The target was a response regulatory domain-containing protein from unclassified Elusimicrobiota, possibly a single domain of it. Its site spanned two helices and their neighbouring loops.

Target sequence: MEKKLLVIDDNDEYRGLMLQYFSGKGYIVDAVCSGRQGVEKALLGRPDIIILDAMMPRFSGVEVLRELQVDELTSSIPVLLVSGHAFDDGIKTLFCLEPNCADFLPKSADLAPLHRKIEECLSKW

Starting binder, a 123-residue nanobody: QVQLVESGGGLVQAGGSLRLSCAASGRTSSIYAMGWFRQAPGKERESVAAINLGKGTTHYADSVKGRFTISRDNSKNTVYLQMNSLKPEDTAVYYCAALALRPGGGGGYYVYWGQGTQVTVSS

The two are predicted to dock like this:
């Protein structure tokens, strides 16, 4: 059965990269440009995993994490936070204080490490 | 702007206890999370404990689980680190940090640091 991936990221170029790469790997990929759209799509689409930009305008990644925890339909979906900003490992703990946050990773044009992490999360969750 | 002031450090014998406090002032309503970090001589700074200021979800480093407890007061402007069963390995400068959301809904985050408080655990 194909796995559903939801990408929530306001960067058009990164969303396009994610869509192309993961669709090519056999995922059903949905991608939205805002946190509000992301929460709505998670409720309706029930993805297997969410890739979430920590640094979105208006409705931040930590606010999306918190919102997803409120509803029973979305609270068990694993979330991987991604950021274009470099943070040390210690600071990452302040971002990922919700139970559904599986990890915090840097954004990269090379999606292979992210792909491996997604597969790890899907095998455990 | 957020200012963080730590207190409660000191010298204690192994097996003893200390309670650290971190008081936040300024635009505290923007703070999402607060945490304690420590840096021992010659080592990199490491996370010790963290708490979100909404639901109160906590995280602990493995080396302190079961011995340290992070908590907050009713105002959510002060966080505490109760340190029990202290070991010489816990000797470090302890820093408070706060993760604050950028006001006005523009996205982004600020990280604020306190000045640090020394904890020394003698054998």
């Amino acid at each position: 059965m194909e796995k559903k991936l939801l990408v929530i990221d306001d960067n058009d170029e990164y969303r396009g990269l994610m869509l192309q790469y993961f669709s090519g790997k056999g995922y059903i990929v949905d991608a939205v440009c805002s946190g509000r759209q992301g929460v709505e799509k998670a409720l309706l689409g029930r993805p297997d995993i969410i890739i979430l930009d920590a640094m979105m305008p208006r409705f931040s990644g930590v606010e999306v994490l918190r919102e997803l925890q409120v509803d029973e339909l979305t609270s068990s979906i694993p979330v991987l936070l991604v950021s274009g900003h470099a943070f040390d490992d210690g600071i990452k703990t302040l971002f990922c204080l919700e139970p559904n946050c599986a990890d915090f990773l840097p954004k990269s044009a090379d999606l292979a490490p992210l792909h491996r992490k997604i597969e790890e999360c899907l095998s455990k969750w | 702007q957020v200012q963080l002031v730590e207190s409660g450090g000191g010298l204690v014998q192994a097996g003893g206890s200390l309670r650290l406090s971190c008081a936040a002032s300024g635009r505290t309503s923007s703070i999402y999370a607060m945490g304690w970090f420590r840096q021992a001589p010659g080592k990199e700074r490491e996370s010790v404990a963290a708490i979100n200021l909404g639901k109160g979800t906590t995280h602990y480093a493995d080396s302190v689980k079961g011995r340290f407890t992070i908590s907050r007061d009713n105002s959510k402007n002060t966080v505490y680190l109760q340190m029990n069963s202290l070991k010489p390995e816990d000797t470090a400068v302890y820093y408070c940090a706060a993760l604050a959301l950028r006001p006005g809904g523009g996205g982004g985050y600020y990280v604020y640091w306190g000045q640090g408080t020394q904890v020394t655990v003698s054998s």

All structures and binding outcomes here were computed, not measured. Numbering runs sequentially along each chain rather than by an antibody scheme. Each round was built on and compared with the best design so far, called the reference.

## Round 1: Leu99Ile, Tyr109Asn

Bottom line on Leu99Ile with Tyr109Asn: far poorer predicted binding. In the binder's CDR3, Leu99 had rested against target Leu94 and Phe95, and Tyr109 against target Met55 and Phe95. The mutant could not be placed reliably. Altered branching or loss of the ring may have spoiled this hydrophobic fit.

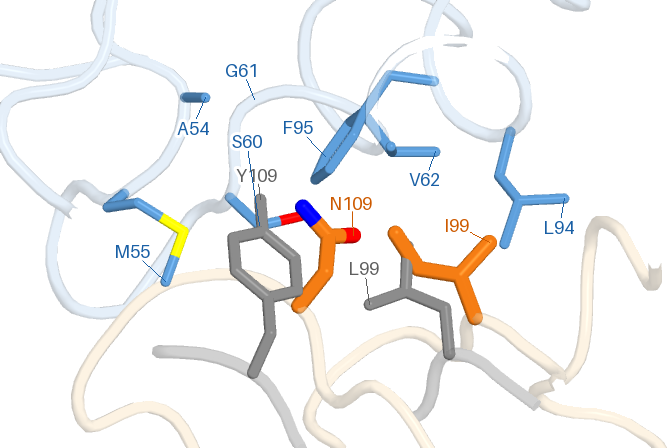
Leu99Ile and Tyr109Asn near target Met55, Leu94 and Phe95, with old side chains gray, new ones orange and target residues blue. Throughout, dashed lines are the polar contacts of just the one model drawn; the discussion ignores those that don't recur across predictions.

## Round 2: Leu99Tyr, Tyr109Val

For Leu99Tyr with Tyr109Val, the computed call was binding greatly weakened relative to the reference. No dependable pose emerged. A large ring and a branched aliphatic side chain apparently could not trade places around target Phe95.

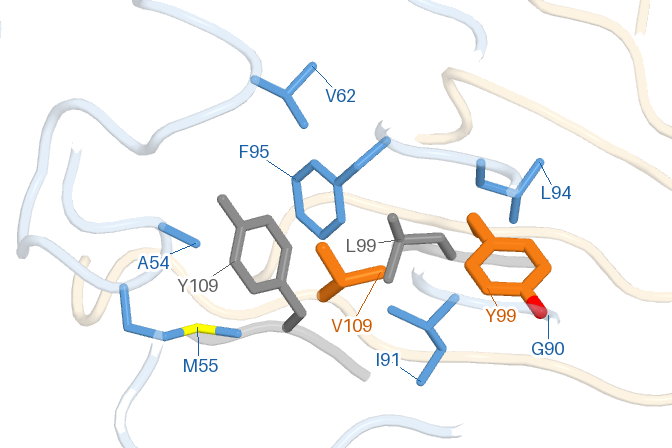
Leu99Tyr and Tyr109Val near target Met55, Leu94 and Phe95.

## Round 3: Gly35Tyr

Carrying Gly35Tyr, the binder was predicted to bind far worse than the reference. This CDR1 glycine had only grazed target Leu94. The mutant's pose was uncertain, perhaps because there was no room for a ring.

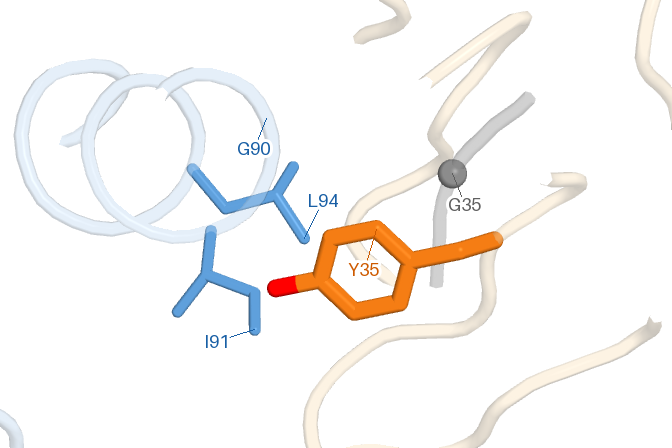
Gly35Tyr near target Gly90, Ile91 and Leu94.

## Round 4: Ala50Met

With Ala50Met, the modelled binder appeared to bind less tightly. In CDR2, Ala50 had sat against target Leu97. Methionine gave no reliable pose and may have been too long for that space.

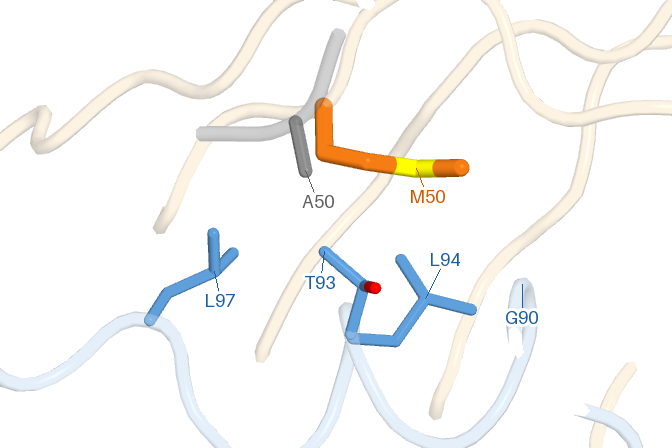
Ala50Met near target Thr93, Leu94 and Leu97.

## Round 5: Tyr32Phe

Bottom line on Tyr32Phe: improved predicted binding, and a new reference. In CDR1, Tyr32 had contacted target Val62 and Arg66 and hydrogen-bonded to Glu98. Phenylalanine, lacking the hydroxyl, kept only Val62. Binder Tyr109 gained a hydrogen bond to the Val62 backbone, while contacts with target Thr93, Leu94 and Leu97 were lost. This mixed exchange did not clearly explain the gain.

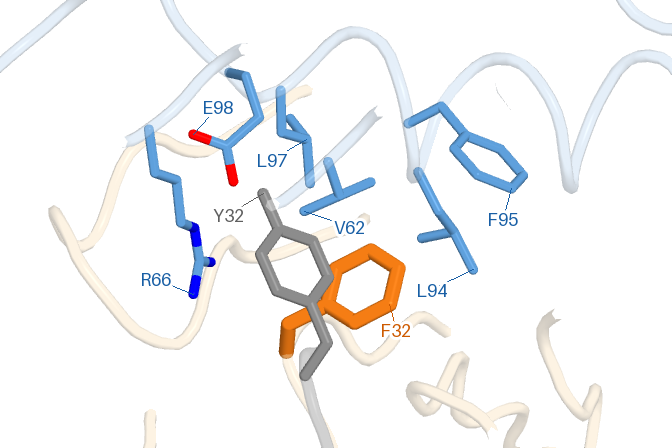
Tyr32Phe near target Val62, Arg66 and Glu98.

## Round 6: Thr57Tyr, Gly106Ser

For Thr57Tyr with Gly106Ser, the computed call was improved binding, and both were kept. In CDR2, Thr57 had only brushed target Leu97, whereas tyrosine lay against target Pro99, a common partner for aromatic rings. CDR3 position 106 stayed peripheral. Binder Phe32 gained a backbone hydrogen bond to target Arg66, and binder Ala50 regained target Leu97. Neither mutation was tested alone.

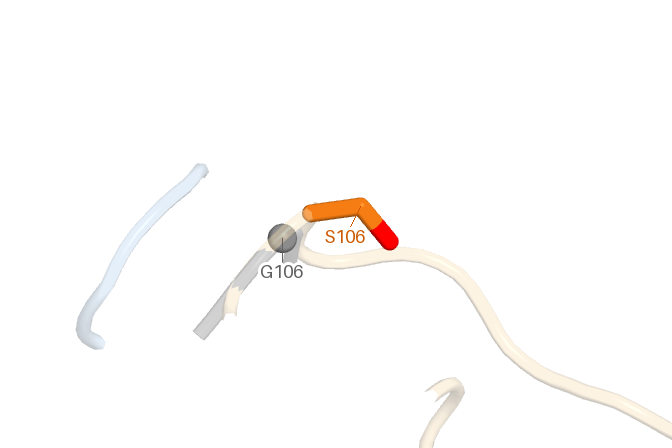
Gly106Ser, with no target residue close enough to draw.

## Round 7: Ala33Trp, Ser106Leu

Carrying Ala33Trp and Ser106Leu, the binder was expected to bind far worse than the reference. Its CDR1 Ala33 had nestled against target Leu94, while its Ser106 had skimmed target Met56 and Pro57. No trustworthy pose remained. Crowding by tryptophan was plausible, but the leucine could also have contributed.

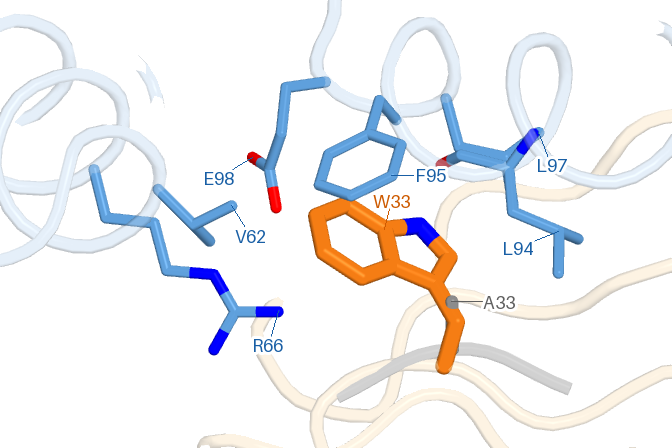
Ala33Trp near target Leu94, Phe95 and Leu97.

## Round 8: His59Lys, Gly107Ala

With His59Lys and Gly107Ala, the modelled binder appeared to bind about as tightly, and neither was kept. In CDR2, lysine retained histidine's contact with target Thr93, reached Leu97 and hydrogen-bonded to the Cys96 backbone. In CDR3, alanine firmed up a glancing contact with target Pro57. The added contacts brought no evident benefit.

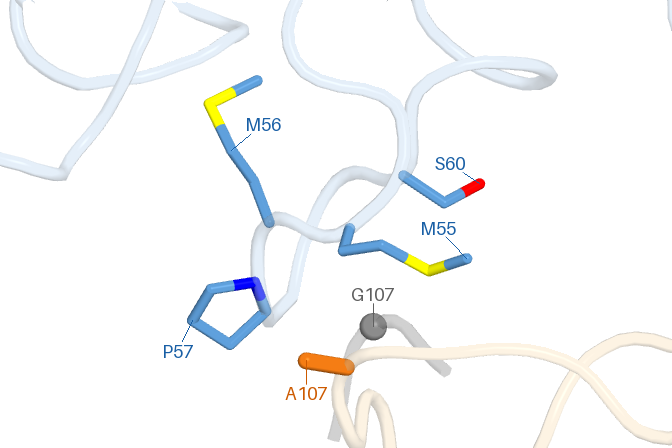
Gly107Ala near target Met55, Met56, Pro57 and Ser60.

## Round 9: Phe32Gly, Lys55Arg

Bottom line on Phe32Gly with Lys55Arg: far poorer predicted binding. Glycine gave up the packing against target Val62 and the backbone hydrogen bond to Arg66. In CDR2, Lys55 had lacked a steady partner, and arginine only grazed target Gln69 and Val70. CDR3 also lost hydrogen bonds to target Ala54 and Arg58. Removing the ring may have loosened the wider interface.

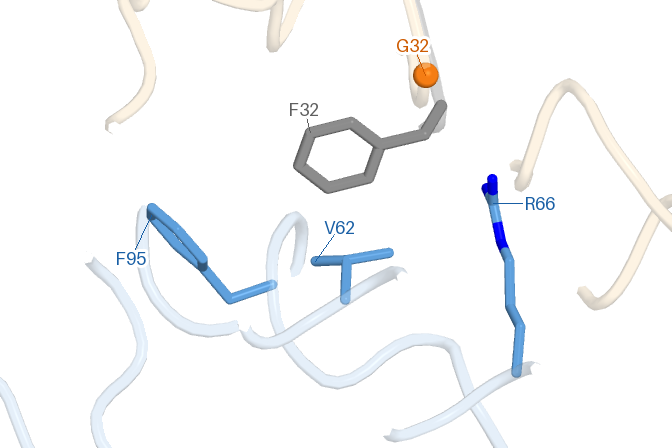
Phe32Gly near target Val62, Arg66 and Phe95.

## Round 10: Ala50Val

For Ala50Val, the computed call was weakened binding. Valine touched target Thr93 and Leu94 as well as Leu97. Binder Phe37 and Ser47 regained contacts, although binder His59 lost target Thr93. The contacts did not explain the decline, but together with round 4 it suggested a size limit here.

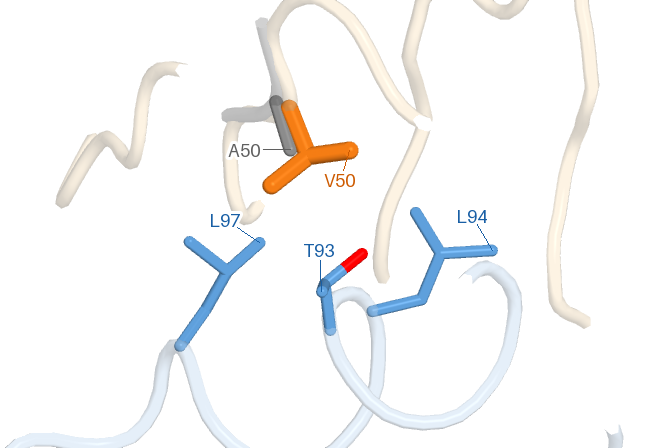
Ala50Val near target Thr93, Leu94 and Leu97.

## Round 11: Ser106Gly, Val111Thr

Carrying Ser106Gly and Val111Thr, the binder was predicted to bind worse than the reference. Its position 106 remained marginal. Like the CDR3 valine it replaced, threonine lay against target Ile91, now also reached by binder Leu99. A hydroxyl beside that nonpolar residue may have been costly, though the two mutations were not separated.

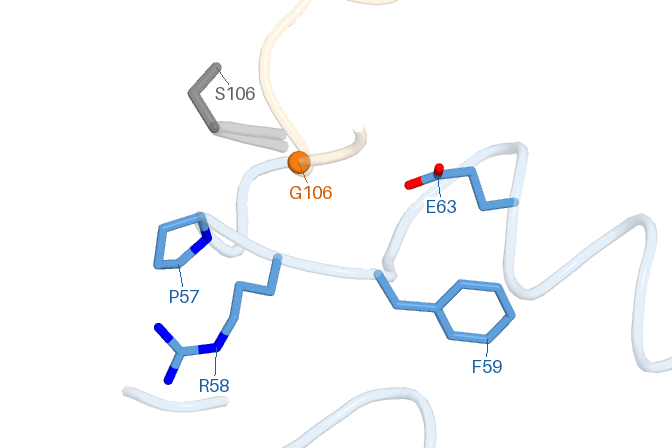
Ser106Gly near target Pro57 and Arg58, with the old binder laid onto the new pose.

## Round 12: Leu99Met

With Leu99Met, the modelled binder appeared to bind much less tightly. Methionine still met target Leu94 and Phe95, but binder Phe32 lost its backbone hydrogen bond to target Arg66, and binder Tyr109 its packing against target Ala54. Leucine's shape, beyond its hydrophobicity, probably helped seat the binder.

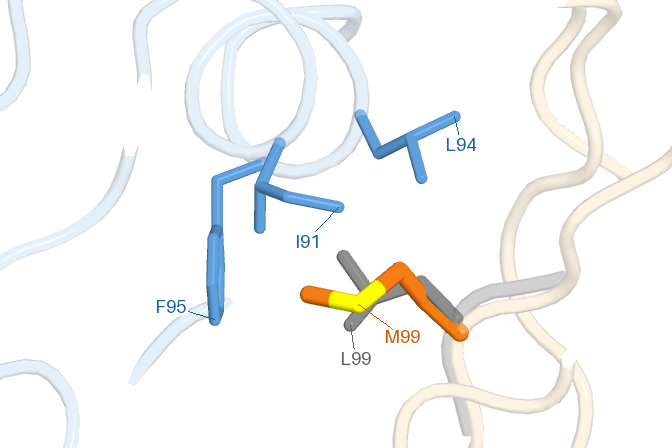
Leu99Met near target Ile91, Leu94 and Phe95.

## Round 13: Phe32Tyr, Lys55Arg

Bottom line on Phe32Tyr with Lys55Arg: improved predicted binding, and both were carried forward. Tyrosine kept target Val62 and restored the Arg66 packing and Glu98 hydrogen bond. Arginine, unlike lysine, settled against target Val70. Framework Phe37 gained target Ile91 and Leu94, and framework Ser47 gained target Gly90. Since phenylalanine had been favored in round 5, the gain may have depended on the arginine or on the mutations from round 6.

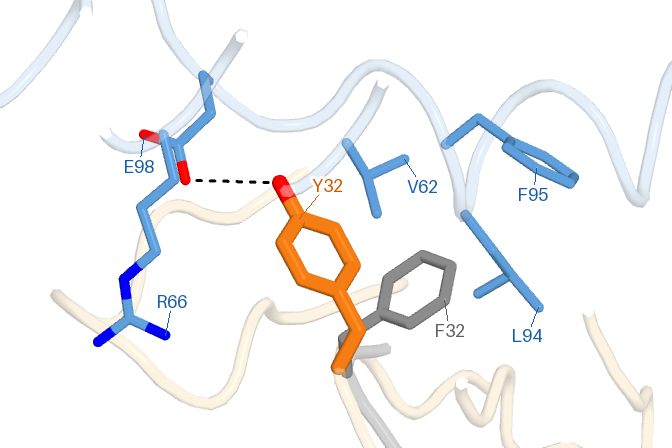
Phe32Tyr near target Val62, Arg66 and Glu98.

## Round 14: Val111Gly

For Val111Gly, the computed call was greatly weakened binding. Glycine scarcely reached target Ile91, which valine had covered. Binder Phe37, Ser47 and Arg55 also lost packing contacts. Nonpolar cover over Ile91 therefore seemed to support the wider interface.

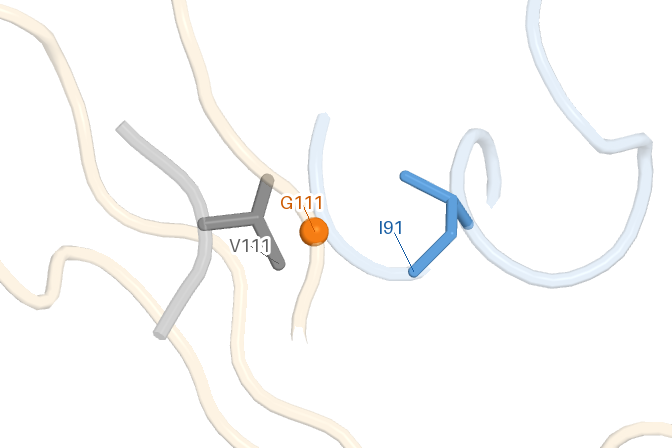
Val111Gly beside target Ile91.

## Round 15: Ala50Ser, Gly107Arg

Carrying Ala50Ser and Gly107Arg, the binder was predicted to bind better and became the reference. Serine stayed small, kept target Leu97 and added a hydrogen bond to Thr93. Where glycine had only skimmed the surface, arginine formed a salt bridge with target Asp10, hydrogen-bonded to the Met55 backbone and lay along Pro57. Either mutation, or both, could have supplied the gain.

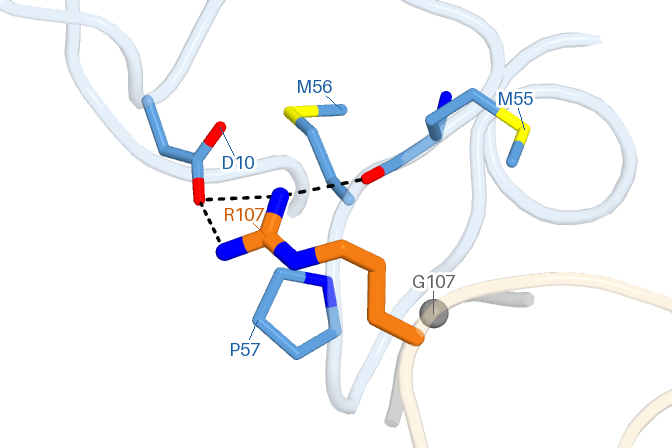
Gly107Arg near target Asp10, Met55 and Pro57.

## Round 16: Tyr110Asp

With Tyr110Asp, the modelled binder appeared to bind more tightly, and the mutation was kept. Neither side chain at this CDR3 position made lasting contact with the target, so contacts offered no explanation. An effect on loop shape or charge was possible.

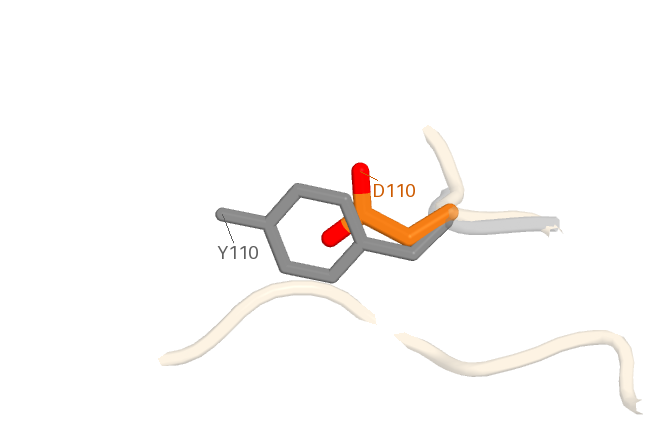
Tyr110Asp, with no target residue close enough to draw.

## Round 17: Ser50Met, Leu101Asn

Bottom line on Ser50Met with Leu101Asn: far poorer predicted binding. Methionine spread across target Gly90, Thr93, Leu94 and Leu97 but lost serine's hydrogen bond. In CDR3, asparagine hardly reached target Glu63, where leucine had rested. Binder Tyr32, Phe37 and Ser47 lost contacts, while His59 and Tyr109 gained some. Excess bulk at position 50 fitted earlier rounds, although the asparagine may have shared responsibility.

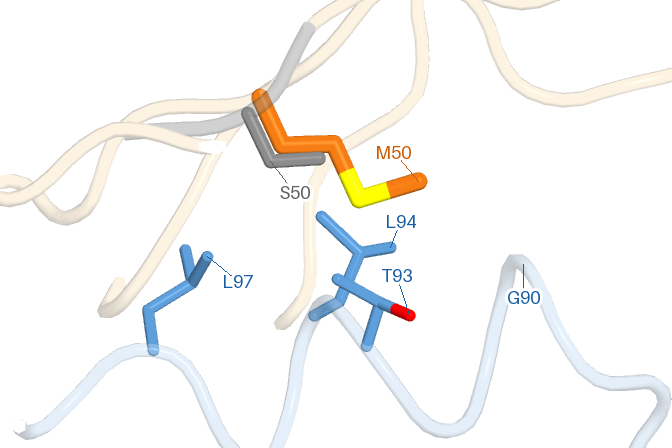
Ser50Met near target Gly90, Thr93, Leu94 and Leu97.

## Final design

The best design came from round 16 and was predicted to bind far better than the start. It carried Ala50Ser, Lys55Arg, Thr57Tyr, Gly106Ser, Gly107Arg and Tyr110Asp.

Final sequence: QVQLVESGGGLVQAGGSLRLSCAASGRTSSIYAMGWFRQAPGKERESVASINLGRGYTHYADSVKGRFTISRDNSKNTVYLQMNSLKPEDTAVYYCAALALRPGGSRGYDVYWGQGTQVTVSS

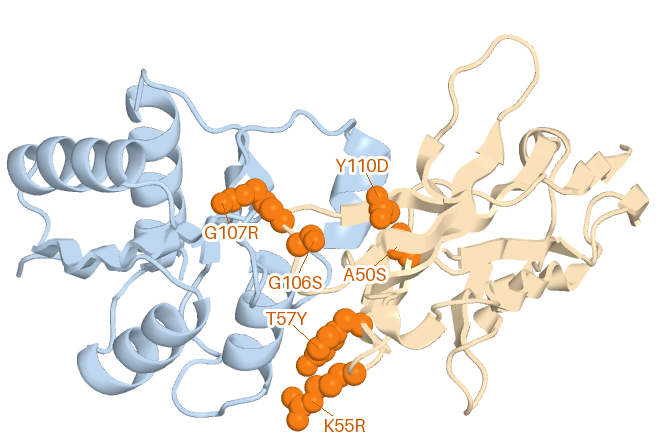
The final complex, with the target pale blue, the binder pale orange and side chains that differ from the start as orange spheres.

## What this target wants

The predictions favored a closely fitted hydrophobic core over target Ile91, Leu94 and Phe95, supplied by binder Leu99, Tyr109 and Val111 alongside Ala33, Phe37 and Trp113. Single mutations supported leucine at binder position 99 and valine at 111. An aromatic ring suited position 32, facing target Val62, and a small side chain suited position 50, facing target Leu97.

Around that core, the favored binder placed Arg55 on target Val70, Tyr57 on target Pro99 and Arg107 against target Asp10, though each arrived with a second mutation. Binder Asp110 was favored without any steady contact.

The predictions argued against bulk at binder positions 35 and 50, and possibly 33, against reshaping Leu99, and against stripping the side chain from 111 or, less certainly, 32. Extra contacts alone did not ensure better predicted binding.